Target, an antibiotic biosynthesis monooxygenase from Actinomycetes: MSAVRLTGRLVCKNEVESRLVAEHLPRHVALTRTEPGCLAFAVTPSSDPLVWDVDEQFADEPAFRMHQERVASSEWGRATAGIERRYSVLGLTDRRTVSRDDA

Starting design, an 89-residue minibinder: LKVDFSKIILAKVFIWREGSDNVEMLGGLHDDQLKPYRKSLVKTLEANEGYTVEPSGYIPVLFPDEDDPDIYYEVTLYMSPEDIAELLQ

Predicted complex (target, then binder):
Amino acid sequence: MSAVRLTGRLVCKNEVESRLVAEHLPRHVALTRTEPGCLAFAVTPSSDPLVWDVDEQFADEPAFRMHQERVASSEWGRATAGIERRYSVLGLTDRRTVSRDDA
Amino acid sequence: LKVDFSKIILAKVFIWREGSDNVEMLGGLHDDQLKPYRKSLVKTLEANEGYTVEPSGYIPVLFPDEDDPDIYYEVTLYMSPEDIAELLQ
Repeated sequence: MSAVRLTGRLVCKNEVESRLVAEHLPRHVALTRTEPGCLAFAVTPSSDPLVWDVDEQFADEPAFRMHQERVASSEWGRATAGIERRYSVLGLTDRRTVSRDDA
Repeated sequence: LKVDFSKIILAKVFIWREGSDNVEMLGGLHDDQLKPYRKSLVKTLEANEGYTVEPSGYIPVLFPDEDDPDIYYEVTLYMSPEDIAELLQ
């Protein structure tokens, strides 16, 4: 089992979107910190007021995917759904390899 | 598998490139933002391979890029558990 690290940016179109991030972020952080396997989680302002830097670490791929599922059904996920996300993820298993081996 | 795309709550795209340790992830995709992937999604789902359906509403669908043989997409579709139950019926 290898840790999963996600880094990247939330890129807001305007100050309305950035305010939505700021408004919903504290609750999102609190909920994320209670998730099993969450090792590190940060969403912080960058030097650009419309850009938020994202850095997340999870103990393994199941923990990462459970977080993604919770986000999908969360208030944070709904409120920020339209905000552009540009992420880079390390530690994921190539799903093609796993799928081809299920014979 | 026939998926009603109007029932997709959210989607994410993981972009896999052969030889790279990093995977790009584009998040927060809605119906309109899935349009570039829809033909490949439908083709893959109808071929009955290249995807997994979880009762929790998770459907990762994998297919190659049409032009670049080094690129693969993993498009993860999320639907409500109720809609998944109807789909698997």

The site spans a strand, a helical surface and a loop of the target. The binder's second strand pairs with the target strand at Tyr87 and Val89, while other parts of the binder meet the target's helical residues from Phe64 to Ala72 and its loop from Leu92 to Arg96. All structures and changes in binding described here are computed, not measured.

## Mutant 1: D21Y

Can I order D21Y without worrying about losing binding?

Prediction: No, binding likely drops sharply from that of the starting design. Binder Asp21 lies in a loop and only grazes target Val89 and Leu90. With a bulky, neutral tyrosine there, the complex cannot be modelled reliably. Such light contacts do not explain the loss, and Asp21 stays.

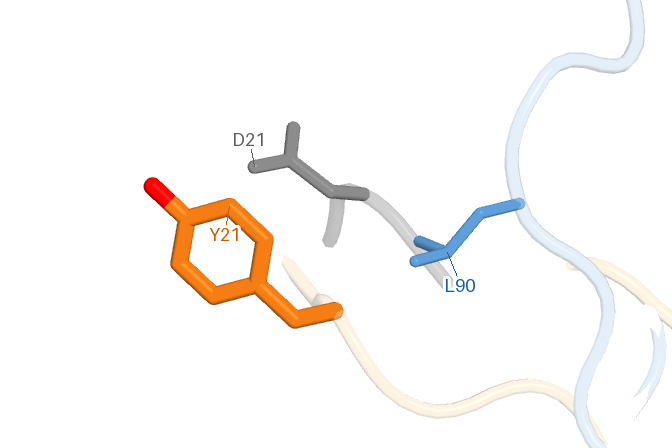
D21Y laid onto the earlier design's pose near target Leu90, with the old side chain gray, the new one orange and the target blue. The close-ups each come from a single predicted structure, whose polar contacts are dashed; a bond that most other predictions lack is treated as absent in the text.

## Mutant 2: S56R

Is binding impaired by S56R?

Prediction: No, it should be preserved. In a binder loop, Ser56 hydrogen-bonds to target Glu69, and arginine replaces that bond with a salt bridge. Among other shifts, binder Glu74 loses its salt bridge to target Arg95, so gains and losses may cancel. The starting design remains the best so far.

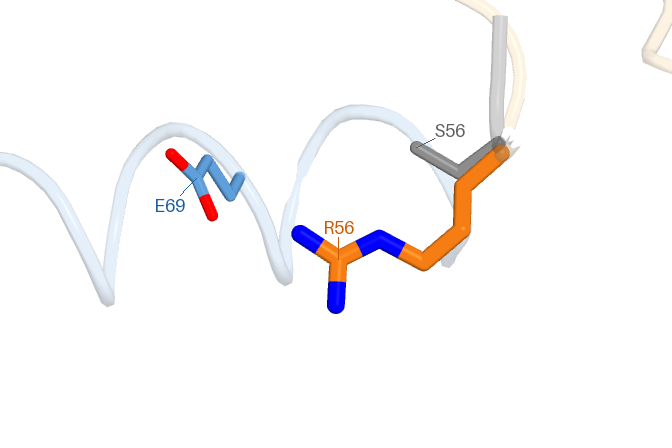
S56R beside target Glu69, with the old binder laid onto the new pose.

## Mutant 3: M25R

How does predicted affinity change with M25R?

Prediction: Predicted affinity falls steeply. Met25, on the binder's second strand, rests against target Gln68 and Tyr87 and pairs its backbone with that of Tyr87. The mutant has no dependable bound arrangement, perhaps because a charged group is costly to bury where methionine fits. Met25 is retained.

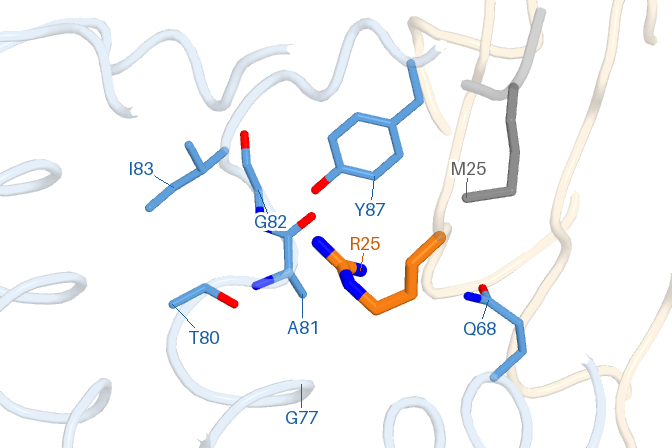
M25R on the earlier design's pose, among target residues including Gln68, Ile83 and Tyr87.

## Mutant 4: E24K

Should E24K be avoided?

Prediction: Yes, binding is expected to drop greatly. Binder Glu24, also on the second strand, makes only glancing contact with target Tyr87, yet reversing its charge leaves the binder's placement uncertain. The contacts offer no clear reason, and the substitution is set aside.

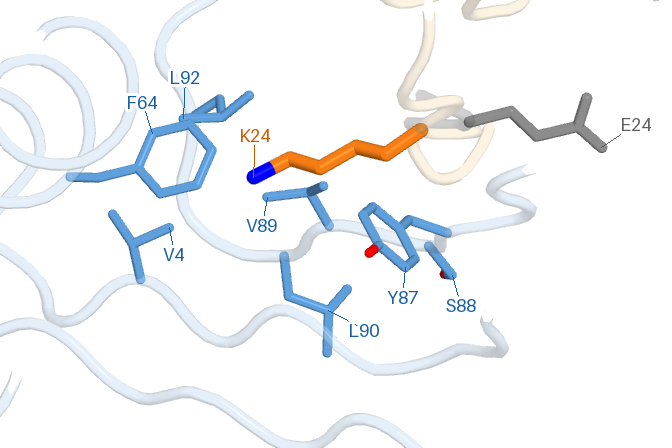
E24K on the earlier design's pose, with target residues including Tyr87, Ser88 and Val89.

## Mutant 5: H30I

What consequence does H30I have for binding to the target?

Prediction: Modelled binding becomes much stronger. Binder His30, in a loop, scarcely reaches target Gly82, whereas isoleucine settles against both Ala81 and Gly82. A nonpolar side chain plausibly suits these small residues better than a polar ring does.

Elsewhere, binder Gly28 gains a backbone hydrogen bond with target Gly82, binder Asn22 bonds to the backbone of target Val89, and binder Leu10 meets target Gly77. Although binder Glu74 loses its salt bridge to target Arg95, this mutant becomes the best design so far, and H30I is carried forward.

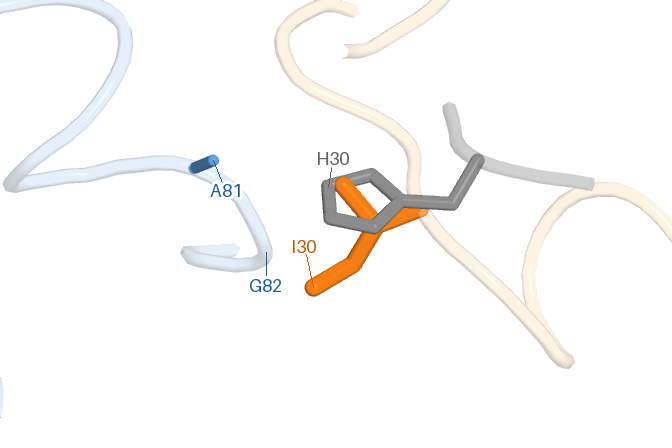
H30I with target Ala81 and Gly82.

## Mutant 6: N22E

Can I add N22E to the H30I design without losing binding?

Prediction: No, binding likely drops a great deal. At this binder loop position, glutamate keeps asparagine's hydrogen bond to target Ser88 and its contact with Leu90, but loses the bond to the Val89 backbone. That may reflect the chemistry: an amide can donate a hydrogen bond, and a carboxylate cannot. Binder Gly28 also loses its bond to target Gly82, and binder Ile30 leaves target Ala81. Asn22 stays.

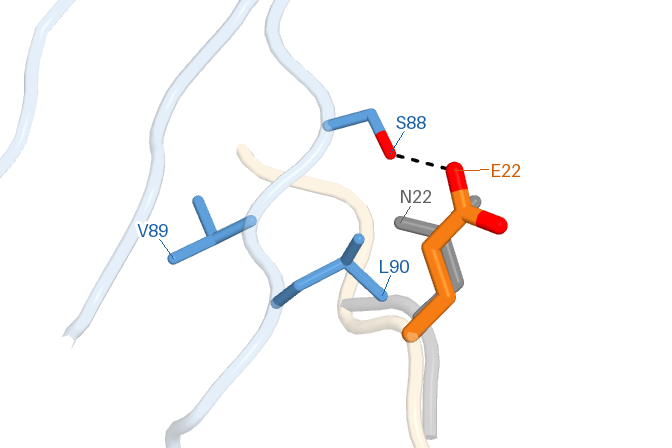
N22E with target Ser88, Val89 and Leu90.

## Mutant 7: M25F

Is binding impaired by M25F?

Prediction: Yes, it is expected to be severely impaired. Binder Met25 lies against target Gln68 and Tyr87, and phenylalanine in its place yields no trustworthy complex. Since arginine also fares badly, the position may need methionine's particular combination of a slim, flexible shape and no charge. M25F is not kept.

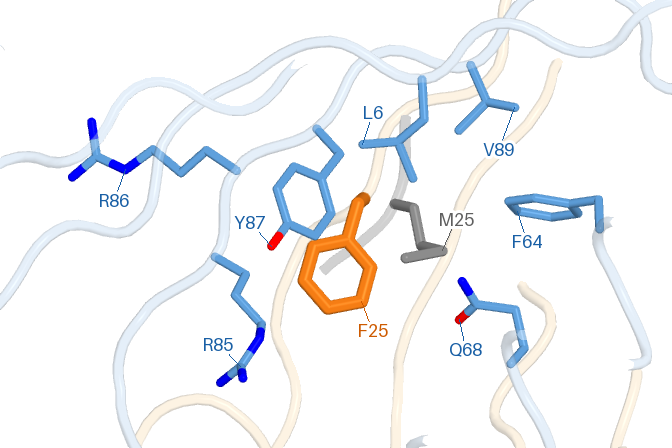
M25F on the earlier design's pose, among target residues including Phe64, Gln68, Tyr87 and Val89.

## Mutant 8: Y72Q

What change in predicted affinity results from Y72Q?

Prediction: Predicted affinity falls sharply. In the best design so far, Tyr72 on the binder's fifth strand leans on target Arg95. Aromatic rings make good partners for arginine, and glutamine may be a poor substitute, though the mutant's bound structure is too uncertain to show this. Tyr72 is retained.

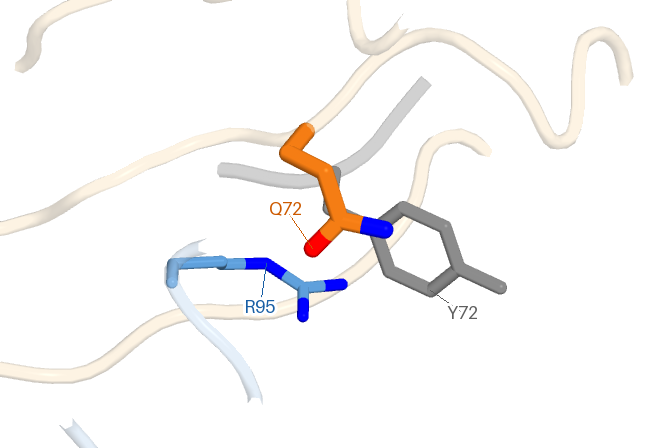
Y72Q on the earlier design's pose, beside target Arg95.

## Mutant 9: E24K

Should E24K be avoided when H30I is present?

Prediction: Yes, computed binding again drops steeply. Binder Glu24 still only brushes target Tyr87, and lysine again gives no reliable complex. The acid might support the binder's own fold or charge balance, but the contacts cannot settle that. Glu24 stays.

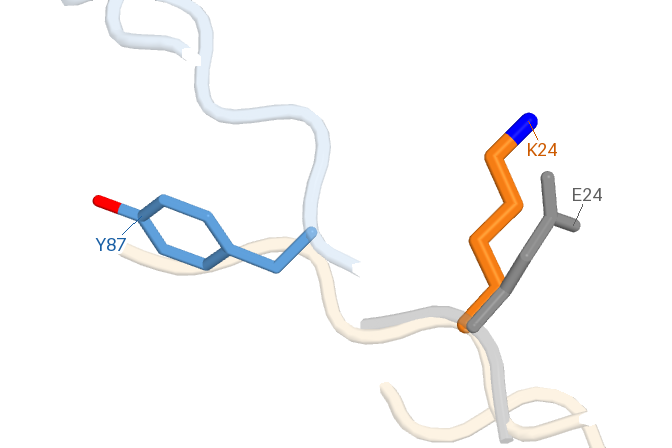
E24K on the earlier design's pose, beside target Tyr87.

## Mutant 10: Y72M

What does Y72M do to binding?

Prediction: Modelled binding becomes much weaker. Binder Tyr72 touches target Arg95, while methionine finds no lasting partner. Binder Trp16 also loses contact with target Asp94, and binder Asn22 and Tyr58 lose their hydrogen bonds to target Val89 and Glu69, respectively. With both a polar and a nonpolar replacement faring poorly, the tyrosine ring itself seems to matter. Y72M is set aside.

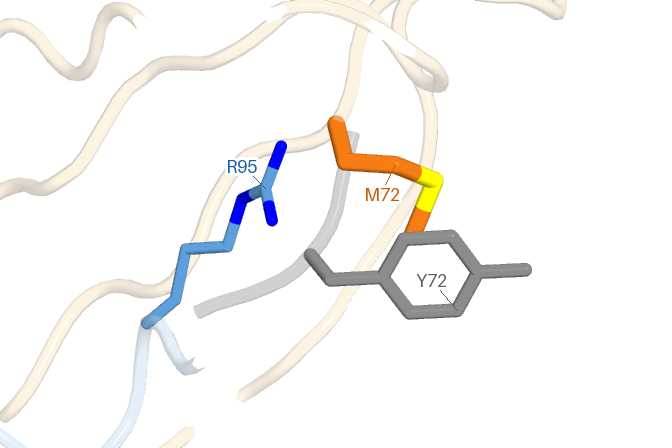
Y72M with target Arg95.

## Mutant 11: G28Q

Can I order G28Q without risking a loss of binding?

Prediction: No, a large drop is expected. Gly28, on the binder's second strand, forms a backbone hydrogen bond with target Gly82. With glutamine, the binder cannot be placed with any assurance. Glycine may allow a close approach or a backbone shape that glutamine does not, and it stays.

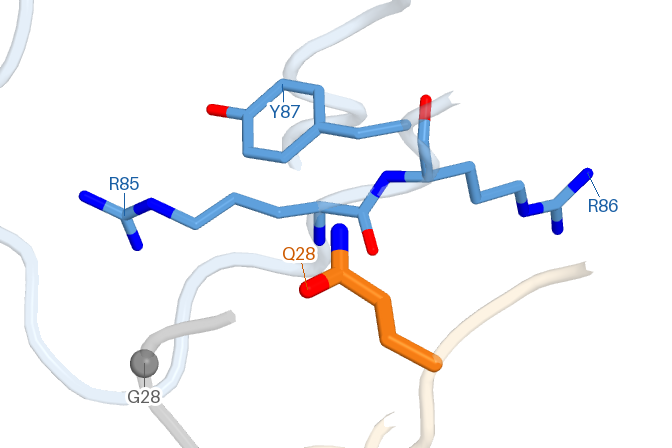
G28Q on the earlier design's pose, with target Arg85, Arg86 and Tyr87.

## Mutant 12: V23F

Does V23F impair binding?

Prediction: Yes, predicted binding is heavily impaired. Binder Val23 pairs its backbone with target Val89, and the mutant gives no convincing bound structure. Valine's compact, branched side chain favors strands, whereas a large ring may crowd the pairing. The H30I design remains the best so far.

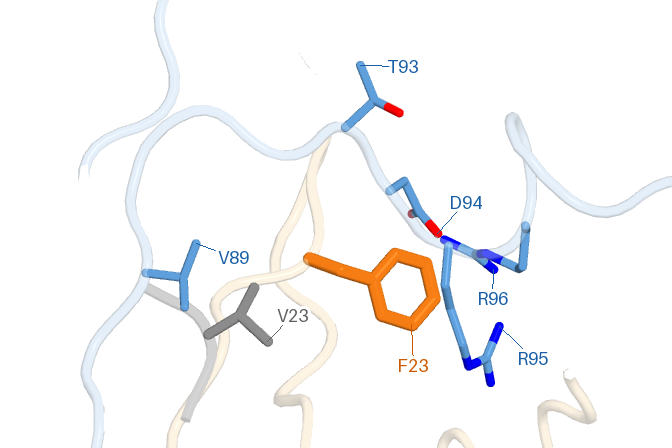
V23F on the earlier design's pose, with target Val89 and Thr93 through Arg96.

## Mutant 13: K12N

How does predicted affinity respond to K12N?

Prediction: Predicted affinity rises. Lys12, on the binder's first strand, only skims target Gln68 in the H30I design, although it forms a hydrogen bond there in the starting design. Asparagine restores that bond, perhaps because a short amide is easier to hold in place than a long, mobile lysine.

Binder Met25 trades its contact with target Gln68 for one with Val89, and binder Ser56 and Tyr72 engage target Glu69 and Arg96, respectively. The hydrogen bonds from binder Asn22 to target Val89 and from binder Tyr58 to target Glu69 are lost. K12N/H30I becomes the best design so far.

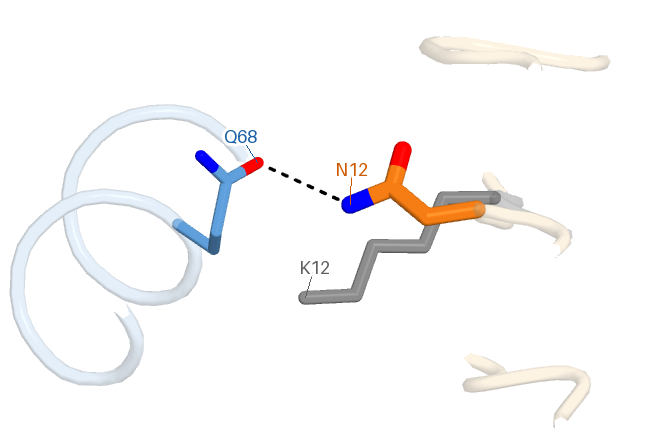
K12N with target Gln68.

## Mutant 14: N22E

Should N22E be avoided in the K12N/H30I design?

Prediction: Not necessarily; here it is predicted to be roughly neutral. Either binder side chain hydrogen-bonds to target Ser88 and lies against Leu90. This design already lacks the bond to the target's Val89 backbone, which may be why glutamate is tolerated here but costly with H30I alone. N22E is not carried forward.

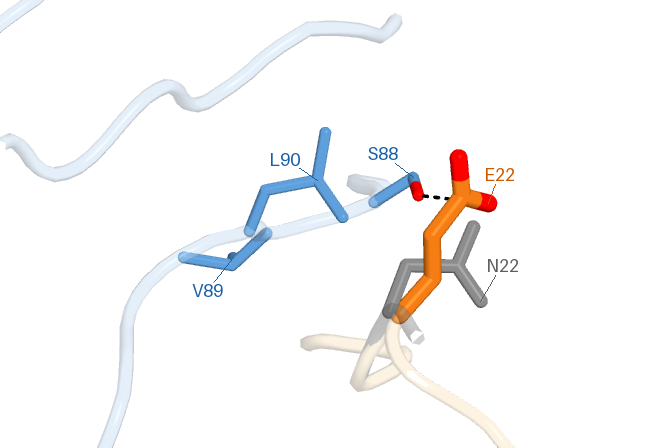
N22E beside target Ser88, Val89 and Leu90.

## Mutant 15: S56R

What consequence does S56R have for binding in the K12N/H30I design?

Prediction: Essentially none; computed binding is about the same. The binder's hydrogen bond to target Glu69 again becomes a salt bridge, and binder Tyr58 also bonds to that glutamate. The attraction may only repay the cost of ordering arginine and displacing its water. Ser56 stays.

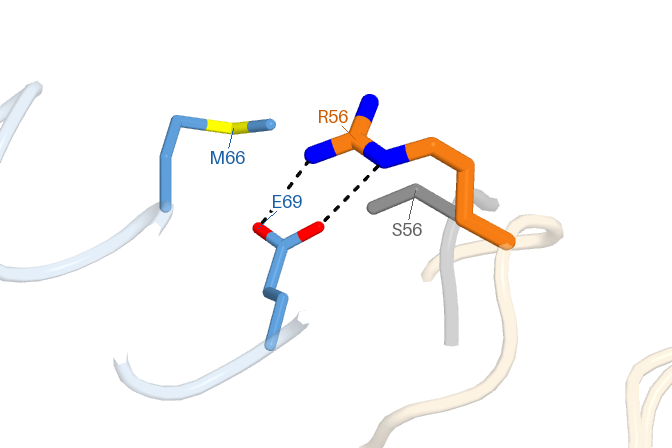
S56R with target Met66 and Glu69.

## Mutant 16: I9W

Can I order I9W without worrying about losing binding?

Prediction: Yes, binding is expected to hold steady. Ile9, on the binder's first strand, hardly reaches target Ala72, while tryptophan spreads across Ala72, Ser73 and Arg78. The contacts do not explain why this wider coverage brings no clear gain. I9W is not kept.

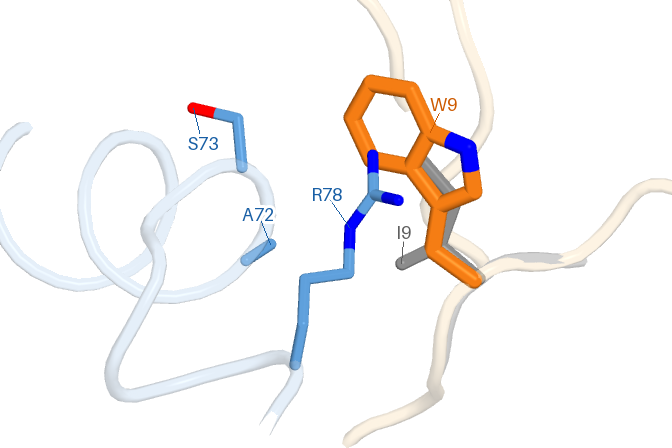
I9W with target Ala72, Ser73 and Arg78.

## The best design overall

K12N/H30I ranks highest in the series, with predicted binding far better than that of the starting design.

Its sequence: LKVDFSKIILANVFIWREGSDNVEMLGGLIDDQLKPYRKSLVKTLEANEGYTVEPSGYIPVLFPDEDDPDIYYEVTLYMSPEDIAELLQ

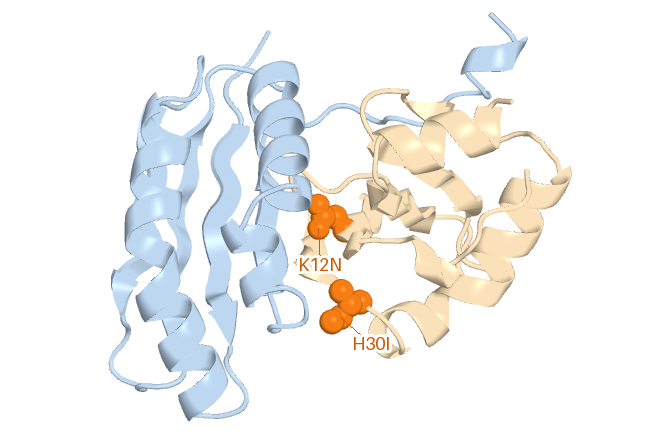
The whole final complex, with the target pale blue, the binder pale orange and the K12N/H30I side chains as orange spheres.

## What this target wants from a binder

The predictions favor a binder strand whose backbone pairs with the target: binder Val23, Met25, Gly27 and Gly28 bond to target Val89, Tyr87, Arg85 and Gly82, respectively. Among the variants tried, they prefer compact valine at binder position 23, glutamate at 24, flexible methionine at 25 and glycine at 28.

Around that strand, they favor a nonpolar isoleucine at binder position 30 against target Ala81 and Gly82, a short amide at 12 for target Gln68, and tyrosine at 72 near target Arg95 and Arg96. In the final model, binder Phe14 and Trp16 also cover target Leu92, and binder Glu74 forms salt bridges with target Arg65 and Arg95, though no mutant tests these positions.

Arginine at binder position 56 and tryptophan at 9 bring no predicted advantage, and the tolerance for glutamate at 22 depends on the rest of the design. The predictions argue against tyrosine at 21, phenylalanine at 23 or 25, a positive charge at 24 or 25, glutamine at 28, and exchanging the ring at 72 for a flexible chain.